# Mutations in an antibody Fv against a hemerythrin-like protein

The target is a hemerythrin-like metal-binding protein from Desulfocurvibacter africanus.

Target sequence: MGKITWCSDFCVGVAEIDAQHERLVSMVNELFRAYMLGREKDVLSDIITGLSDYTAYHFSTEERLMDEHAYPATAEHRLEHREFIDRSIDFLLAYTSSNQEQNLAPVVLDYLEDWLLKHIRGTDVELGEFLRDKGVQ

Starting Fv, numbered sequentially along each chain: VH: EVQLVESGGGLVQPGRSLRLSCAASGFTIDTNAIHWVRQAPGKGLEWVSGIYGLEGRIDYADSVKGRFTISRDNAKNSLYLQMNSLRAEDTALYYCAKDRRILGFYLSAMAYWGQGTLVTVSS VL: DIQMTQSPSSLSASVGDRVTITCRASQSIGIELNWFQHKPGKAPKLLIYGASNLQSGVPSRFSGSGSGTDFTLTISSLQPEDFATYYCQQSLFGSPSTFGQGTKLEIK

Here is the predicted structure of the unmutated complex.
Amino acid sequence: MGKITWCSDFCVGVAEIDAQHERLVSMVNELFRAYMLGREKDVLSDIITGLSDYTAYHFSTEERLMDEHAYPATAEHRLEHREFIDRSIDFLLAYTSSNQEQNLAPVVLDYLEDWLLKHIRGTDVELGEFLRDKGVQ
Amino acid sequence: EVQLVESGGGLVQPGRSLRLSCAASGFTIDTNAIHWVRQAPGKGLEWVSGIYGLEGRIDYADSVKGRFTISRDNAKNSLYLQMNSLRAEDTALYYCAKDRRILGFYLSAMAYWGQGTLVTVSS
Amino acid sequence: DIQMTQSPSSLSASVGDRVTITCRASQSIGIELNWFQHKPGKAPKLLIYGASNLQSGVPSRFSGSGSGTDFTLTISSLQPEDFATYYCQQSLFGSPSTFGQGTKLEIK
Repeated sequence: MGKITWCSDFCVGVAEIDAQHERLVSMVNELFRAYMLGREKDVLSDIITGLSDYTAYHFSTEERLMDEHAYPATAEHRLEHREFIDRSIDFLLAYTSSNQEQNLAPVVLDYLEDWLLKHIRGTDVELGEFLRDKGVQ
Repeated sequence: EVQLVESGGGLVQPGRSLRLSCAASGFTIDTNAIHWVRQAPGKGLEWVSGIYGLEGRIDYADSVKGRFTISRDNAKNSLYLQMNSLRAEDTALYYCAKDRRILGFYLSAMAYWGQGTLVTVSS
Repeated sequence: DIQMTQSPSSLSASVGDRVTITCRASQSIGIELNWFQHKPGKAPKLLIYGASNLQSGVPSRFSGSGSGTDFTLTISSLQPEDFATYYCQQSLFGSPSTFGQGTKLEIK
């Protein structure tokens, strides 16, 4: 059982974006599963660094599509991406400063759930509608 | 220190089975991505199978799917490759390798390797 | 399966030379590409992960670049210990991993 149950309601209708969103949700659910098993300290570093790397890749995908199609709300969308990156740096700094002893998993999980659902089901839906109107599948 | 020691290789006739083992130390096998890779004589490297994360997500190369089974024993901190219906083309040096990633979701790479165990499939 | 094609299959070069090896994927793999060095009688050694990230303990004369389908490994000043076979490997999540056929580097 995951923290976020993936379903078709999360799809924005652009295959590349939907596939990447599903991978992001899978990463969050693995941290949650580890947390429920008391094993979060075994995987936290891997998940924090992997999520940071993958979201940078995912954001570059969305930003490429926004640029290619002259999406009107590009600047606002980029600001949400920047806010996530800044917060991810904060998590990495906190983890490093605690000499890897601080249990950040609940804080990371709460942030990821809130941000991903807001971004995926809100901001990315608007982008998805625009891209579909342009013929992007 | 991360160490991987393969064993169980040997000479076996076509159609028979063999089980390879990989004893891991310096990390826990149930929270790491672990792979089998082989190299046939005079050939390049071929990825065979991997097992990932707490759920134990598994994947196989098409050349071995249906014949080989990857598994792990968390109590013994060991990885296994059950090789059934062996063919001459399965002759190879078999390596066990640990990924740099624990869960294998992104930027997976085999960073730590054993020295290999030789399997020869011949009449 | 994603096919990985390396070029050249073999090459000879002198100590101090700049050497370039290329790898092409049959479909886009983003930056999920790794480079390995393999010497006879030894286990393979990871050099580069994620197209351009230098693995710990690997000399800085090794570098990687590329994204999508085209990737390059560069050795900026060849050393005698660099005599080996080099492999690229895609690690795209959700697909079985595959290696290129290898490039044998011989030092003159």

All structures here are computed rather than measured, so every effect on binding is a prediction.

## Heavy Asp30 to Glu

Heavy Asp30, in CDR-H1, forms a salt bridge with target Arg39, and Glu adds one methylene while keeping the charge. The mutant ranks lower than the starting design, which remains the incumbent. It has no reliably modelled pose, but the bridge may need the shorter reach of Asp.

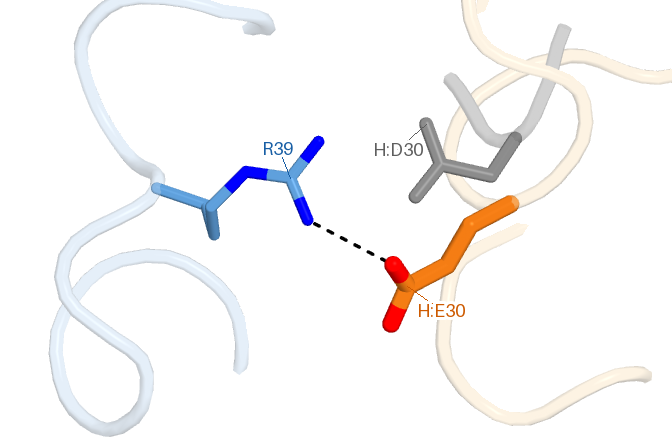
Heavy Asp30 to Glu beside target Arg39, with the old side chain gray, the new one orange and the target blue. The close-ups each come from a single predicted structure, whose polar contacts are dashed; a bond that most other predictions lack is treated as absent in the text.

## Heavy Thr31 to Ile

Heavy Thr31 rests against target Asp42, and Ile makes this position larger and nonpolar. This mutant ranks higher and becomes the incumbent. Ile31 only grazes target Arg39, Asp42 and Val43, while heavy Ile102 loses contact with Val43. A hydrophobic group may suit the edge of that valine, but the contacts do not clearly explain the gain.

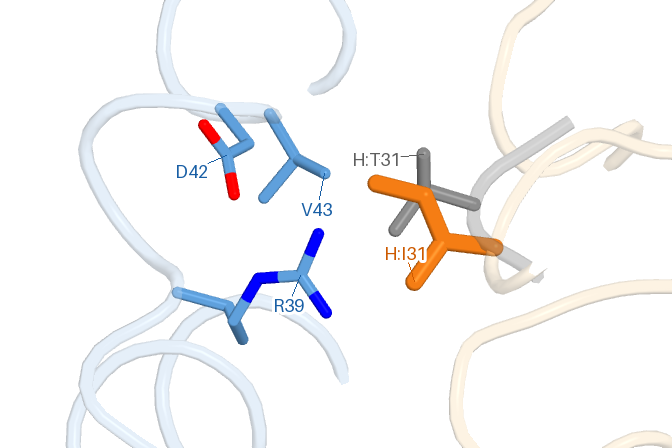
Heavy Thr31 to Ile, with target Arg39, Asp42 and Val43.

## Heavy Leu103 to Arg

In CDR-H3, heavy Leu103 lies against target Val43 and Ile47, and its backbone hydrogen-bonds to target Asp46. Arg here is predicted to diminish binding sharply. Its placement is uncertain, though a charged group probably fits poorly against two aliphatic side chains.

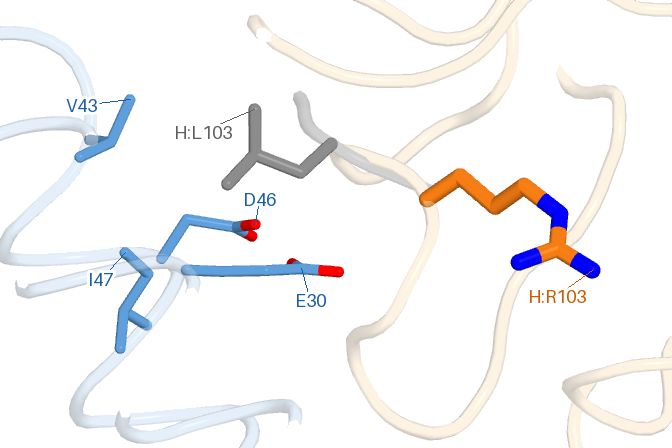
Heavy Leu103 to Arg, with target Glu30, Val43, Asp46 and Ile47.

## Heavy Glu55 to Trp, heavy Ile102 to Asn, light Glu32 to Asp

Heavy Glu55, in CDR-H2, pairs with target Arg33 but sits near the like charge of target Glu30. Heavy Ile102 meets target Asp46 through packing and a backbone hydrogen bond, and light Glu32 forms a salt bridge with target Arg23.

The triple mutant is far inferior by the score and yields no dependable pose. Both salt bridges may be disrupted, but no single mutation can be blamed.

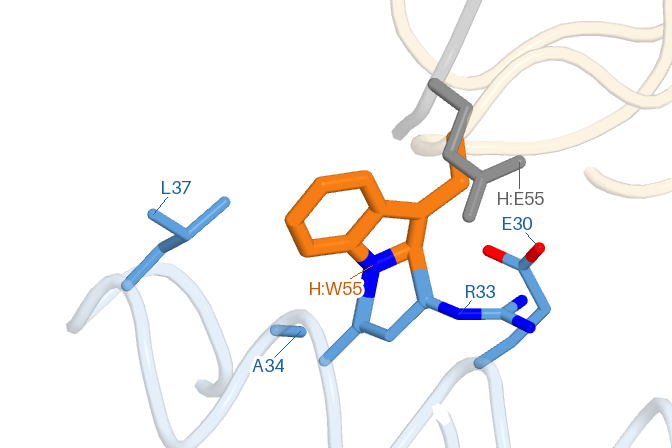
Heavy Glu55 to Trp, with target Glu30, Arg33, Ala34 and Leu37.

## Heavy Asp30 to Lys

Lys reverses the charge that heavy Asp30 presents to target Arg39. The mutant ranks far lower, and its geometry is unresolved. Repulsion from Arg39 is the likely cause. Together with the Glu result, this suggests that both charge and length matter here.

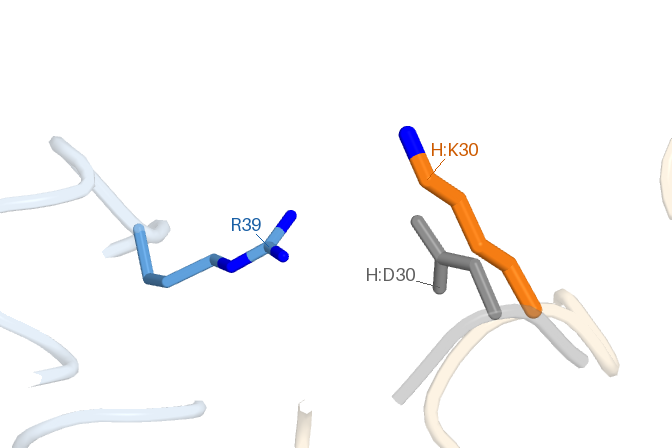
Heavy Asp30 to Lys beside target Arg39.

## Heavy Tyr106 to Leu

Heavy Tyr106, in CDR-H3, leans on target Asp53 and Tyr54. Replacing it with Leu is predicted to diminish binding greatly. Leu keeps both neighbours and also reaches target Arg23, while heavy Phe105 gains contact with target Ser26 and heavy Arg101 loses its hydrogen bond to target Thr49. These changes hardly explain so large a drop, although a flat ring may cover this surface better than a branched chain.

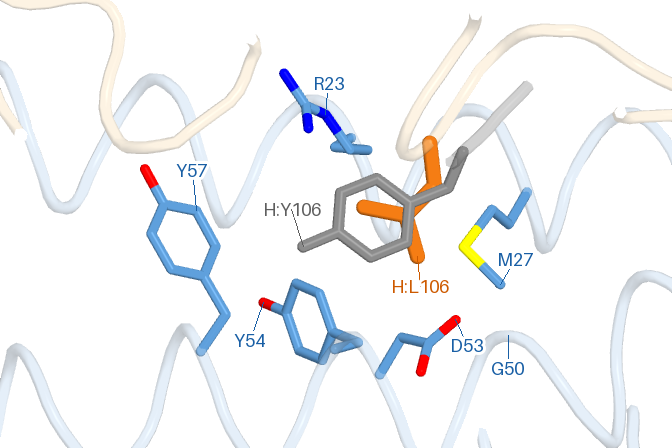
Heavy Tyr106 to Leu, with target residues including Arg23, Asp53, Tyr54 and Tyr57.

## Heavy Arg101 to Gly, heavy Leu103 to Phe, light Ser97 to Pro

Heavy Arg101 forms salt bridges with target Asp46 and Asp53 and hydrogen-bonds to target Thr49. Heavy Leu103 sits on target Val43 and Ile47, while light Ser97, in CDR-L3, makes no lasting target contact. The mutant is far superior by the score, and all three mutations join heavy Ile31 in the new incumbent.

The Fv shifts on the target. Heavy Phe103 now lies against target Ser26 and Glu30, with a backbone hydrogen bond to target Arg23, while Gly101 and Pro97 of the binder make no steady contact. New salt bridges join heavy Glu55 to target Lys3 and heavy Arg57 to target Glu22, and heavy Ile31 settles onto target Val43. Heavy Ile102 loses its backbone bond to target Asp46, and light Glu32 its bridge to target Arg23. Flexible Gly and bulky Phe may reshape CDR-H3 to allow this pose, but their effects are not separated.

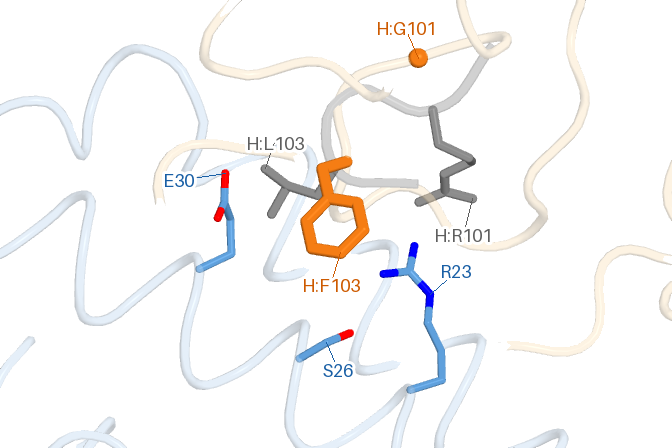
Heavy Leu103 to Phe and Arg101 to Gly, with target Arg23, Ser26 and Glu30 and the old binder laid onto the new pose.

## Light Gly30 to Ser, Ile31 to Val and Glu32 to Tyr

In CDR-L1, the backbone of light Gly30 hydrogen-bonds to target Glu16. Light Ile31 touches target Tyr57 and bonds to it through the backbone, and light Glu32 packs and hydrogen-bonds with target Tyr54 and Tyr57.

With all three changed, the design ranks far lower. No trustworthy pose emerges, so crowding of the target tyrosines by another ring is only one possible cause.

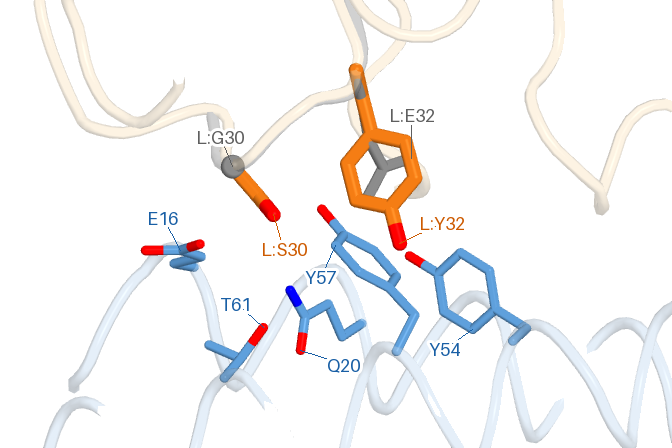
Light Glu32 to Tyr and Gly30 to Ser, laid onto the earlier design's pose, with target Glu16, Gln20, Tyr54, Tyr57 and Thr61.

## Heavy Glu55 to Asp, Arg57 to Ser and Ile102 to Gln

Heavy Glu55 and Arg57 pair with target Lys3 and Glu22 respectively, and heavy Ile102 contacts target Val43 and Asp46. The combination is predicted to diminish binding substantially.

Heavy Asp55 bridges to target Arg33 instead, close to the like charge of target Glu30. Heavy Ser57 has no stable partner, and heavy Gln102 only brushes its neighbours. Heavy Phe103 moves onto target Val43 and Ile47, and light Gly30 loses its bond to target Glu16. Lost charge pairs and looser packing probably unsettle the pose together.

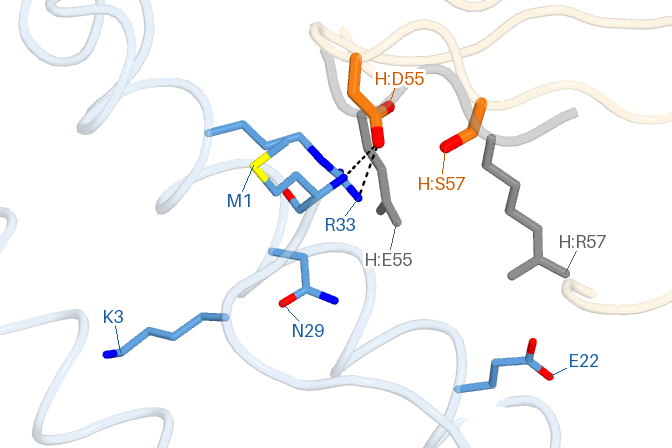
Heavy Glu55 to Asp and Arg57 to Ser, with target residues including Lys3, Glu22 and Arg33.

## Heavy Leu54 to Met, heavy Tyr106 to Phe, light Ile31 to Thr

Heavy Leu54 nestles among target Glu30, Arg33 and Ala34. Heavy Tyr106 contacts target Asp53 and Tyr54, and light Ile31 contacts target Tyr57. By the score, this mutant is far inferior to the incumbent.

Heavy Met54 extends to target Leu37 and Arg39, and heavy Phe106 adds contact with target Tyr57, to which light Thr31 keeps only a backbone bond. Elsewhere, heavy Ile31 leaves target Val43, heavy Glu55 loses target Lys3, and heavy Phe103 loses its bond to target Arg23. These losses may outweigh the added packing, though the responsible mutation is unknown.

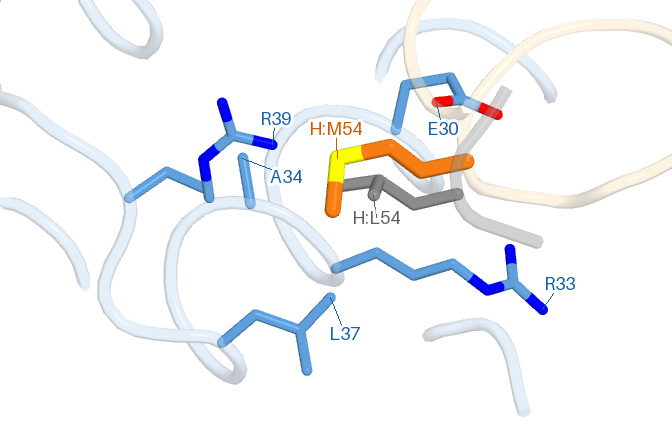
Heavy Leu54 to Met, with target Glu30, Arg33, Ala34, Leu37 and Arg39.

## Light Pro97 to Ser

Light Pro97 has no steady contact with the target, and this mutation restores the starting residue. The mutant ranks lower, so Pro stays. Ser also lacks a target partner, yet heavy Leu54 stops packing against target Glu30, heavy Glu55 gains a backbone bond to that residue, and heavy Phe103 loses its bond to target Arg23. Pro therefore appears to help indirectly, perhaps by stiffening CDR-L3.

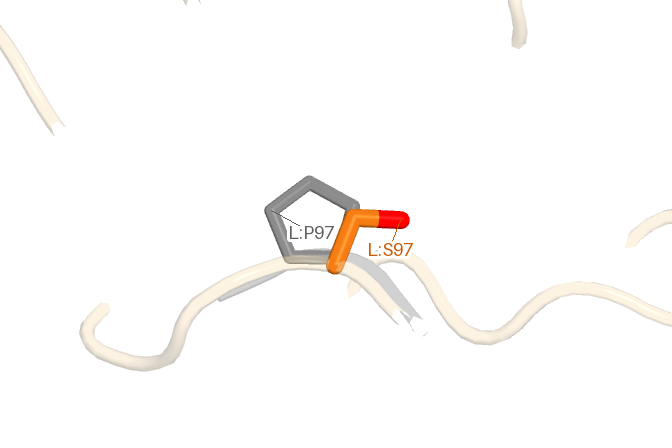
Light Pro97 to Ser, with no target residue close enough to draw.

## Heavy Tyr106 to Arg, light Gly30 to Tyr, light Phe93 to Gln

Heavy Tyr106 lies on target Asp53 and Tyr54, light Gly30 bonds to target Glu16, and light Phe93 covers target Glu22, Arg23 and Ser26. Together the mutations are predicted to diminish binding severely, and the complex cannot be modelled with confidence. Removing two aromatic contacts and adding bulk at a glycine could each contribute.

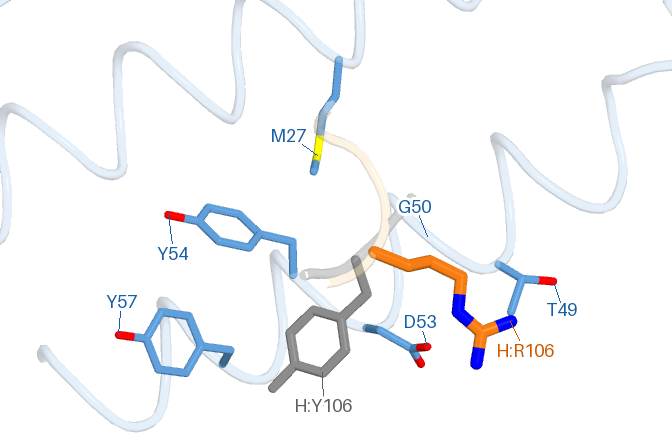
Heavy Tyr106 to Arg, with target residues including Asp53, Tyr54 and Tyr57.

## Light Gly94 to Arg

Light Gly94, in CDR-L3, just skims target Glu22, and Arg places a positive charge beside that acid. The mutant ranks far lower.

Light Arg94 does form a salt bridge with Glu22, but heavy Arg57 loses its own. Heavy Glu55 also parts from target Lys3 and approaches target Glu30. The new arginine seems to compete for a partner already in use, disturbing CDR-H2.

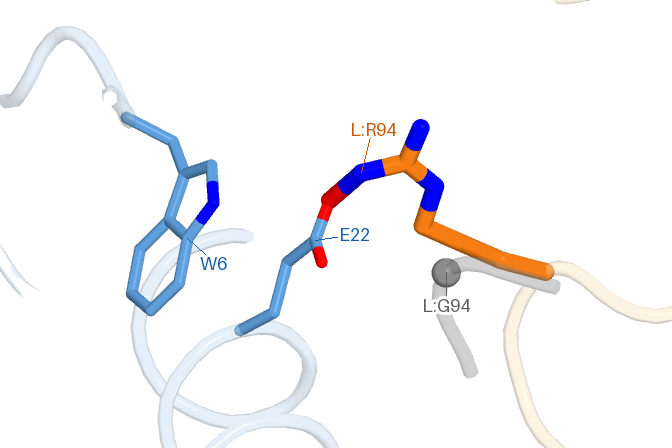
Light Gly94 to Arg, with target Trp6 and Glu22.

## Light Phe93 to Arg

Arg replaces the ring that light Phe93 lays across target Glu22, Arg23 and Ser26. The result is far inferior by the score, with no reliable pose. The site probably favors an uncharged packing surface, and Arg may also be repelled by target Arg23.

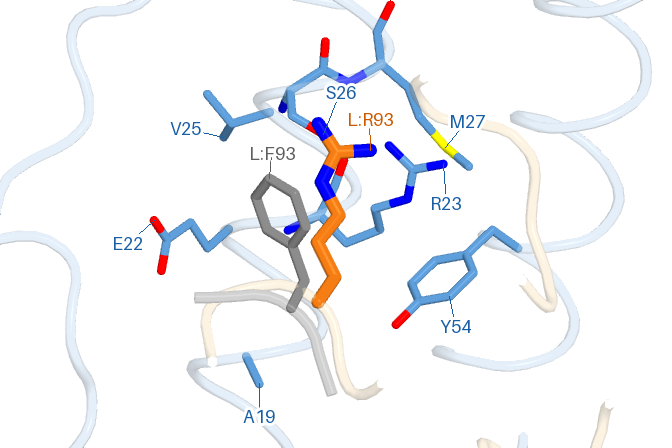
Light Phe93 to Arg, laid onto the earlier design's pose, with target residues including Glu22, Arg23 and Ser26.

## Heavy Ile31, Gly101 and Phe103 with light Pro97

The best design carries heavy Thr31 to Ile, Arg101 to Gly and Leu103 to Phe, plus light Ser97 to Pro. This set is predicted to boost binding greatly over the start, and its interface is modelled with confidence.

Final Fv: VH: EVQLVESGGGLVQPGRSLRLSCAASGFTIDINAIHWVRQAPGKGLEWVSGIYGLEGRIDYADSVKGRFTISRDNAKNSLYLQMNSLRAEDTALYYCAKDRGIFGFYLSAMAYWGQGTLVTVSS VL: DIQMTQSPSSLSASVGDRVTITCRASQSIGIELNWFQHKPGKAPKLLIYGASNLQSGVPSRFSGSGSGTDFTLTISSLQPEDFATYYCQQSLFGSPPTFGQGTKLEIK

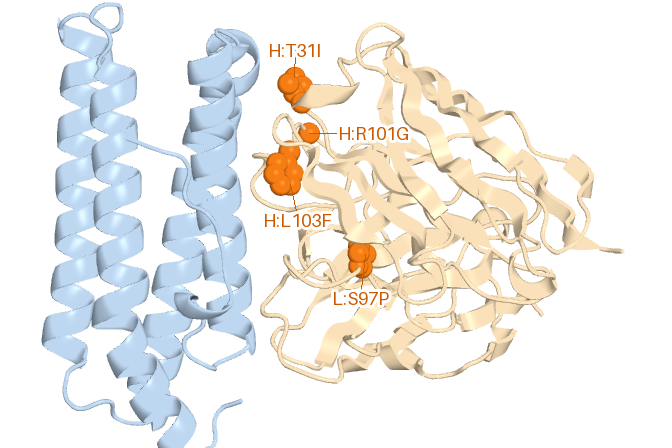
The whole final complex, with the target pale blue, the binder pale orange and side chains that differ from the start as orange spheres.

## What this target wants from a binder

The predictions favor aromatic residues at heavy 106, against target Asp53 and Tyr54, and at light 93, across target Glu22, Arg23 and Ser26. Heavy Phe103 and Gly101 are supported only in combination, with indirect help from light Pro97. Aliphatic side chains supply further packing: heavy Ile31 and Ile102 at target Val43, heavy Leu54 at target Ala34, and light Ile31 at target Tyr57.

The favored charge pairs are heavy Asp30 with target Arg39, heavy Glu55 with target Lys3, and heavy Arg57 with target Glu22. Light Gly30 adds a hydrogen bond to target Glu16, and light Glu32 bonds to target Tyr54 and Tyr57. Among these polar contacts, only heavy Asp30 is tested alone.

The predictions disfavor lengthening or reversing the charge of heavy Asp30, replacing heavy Tyr106 with Leu, and putting Arg at heavy 103, light 93 or light 94. They also warn against adding a contact that displaces those already holding the pose.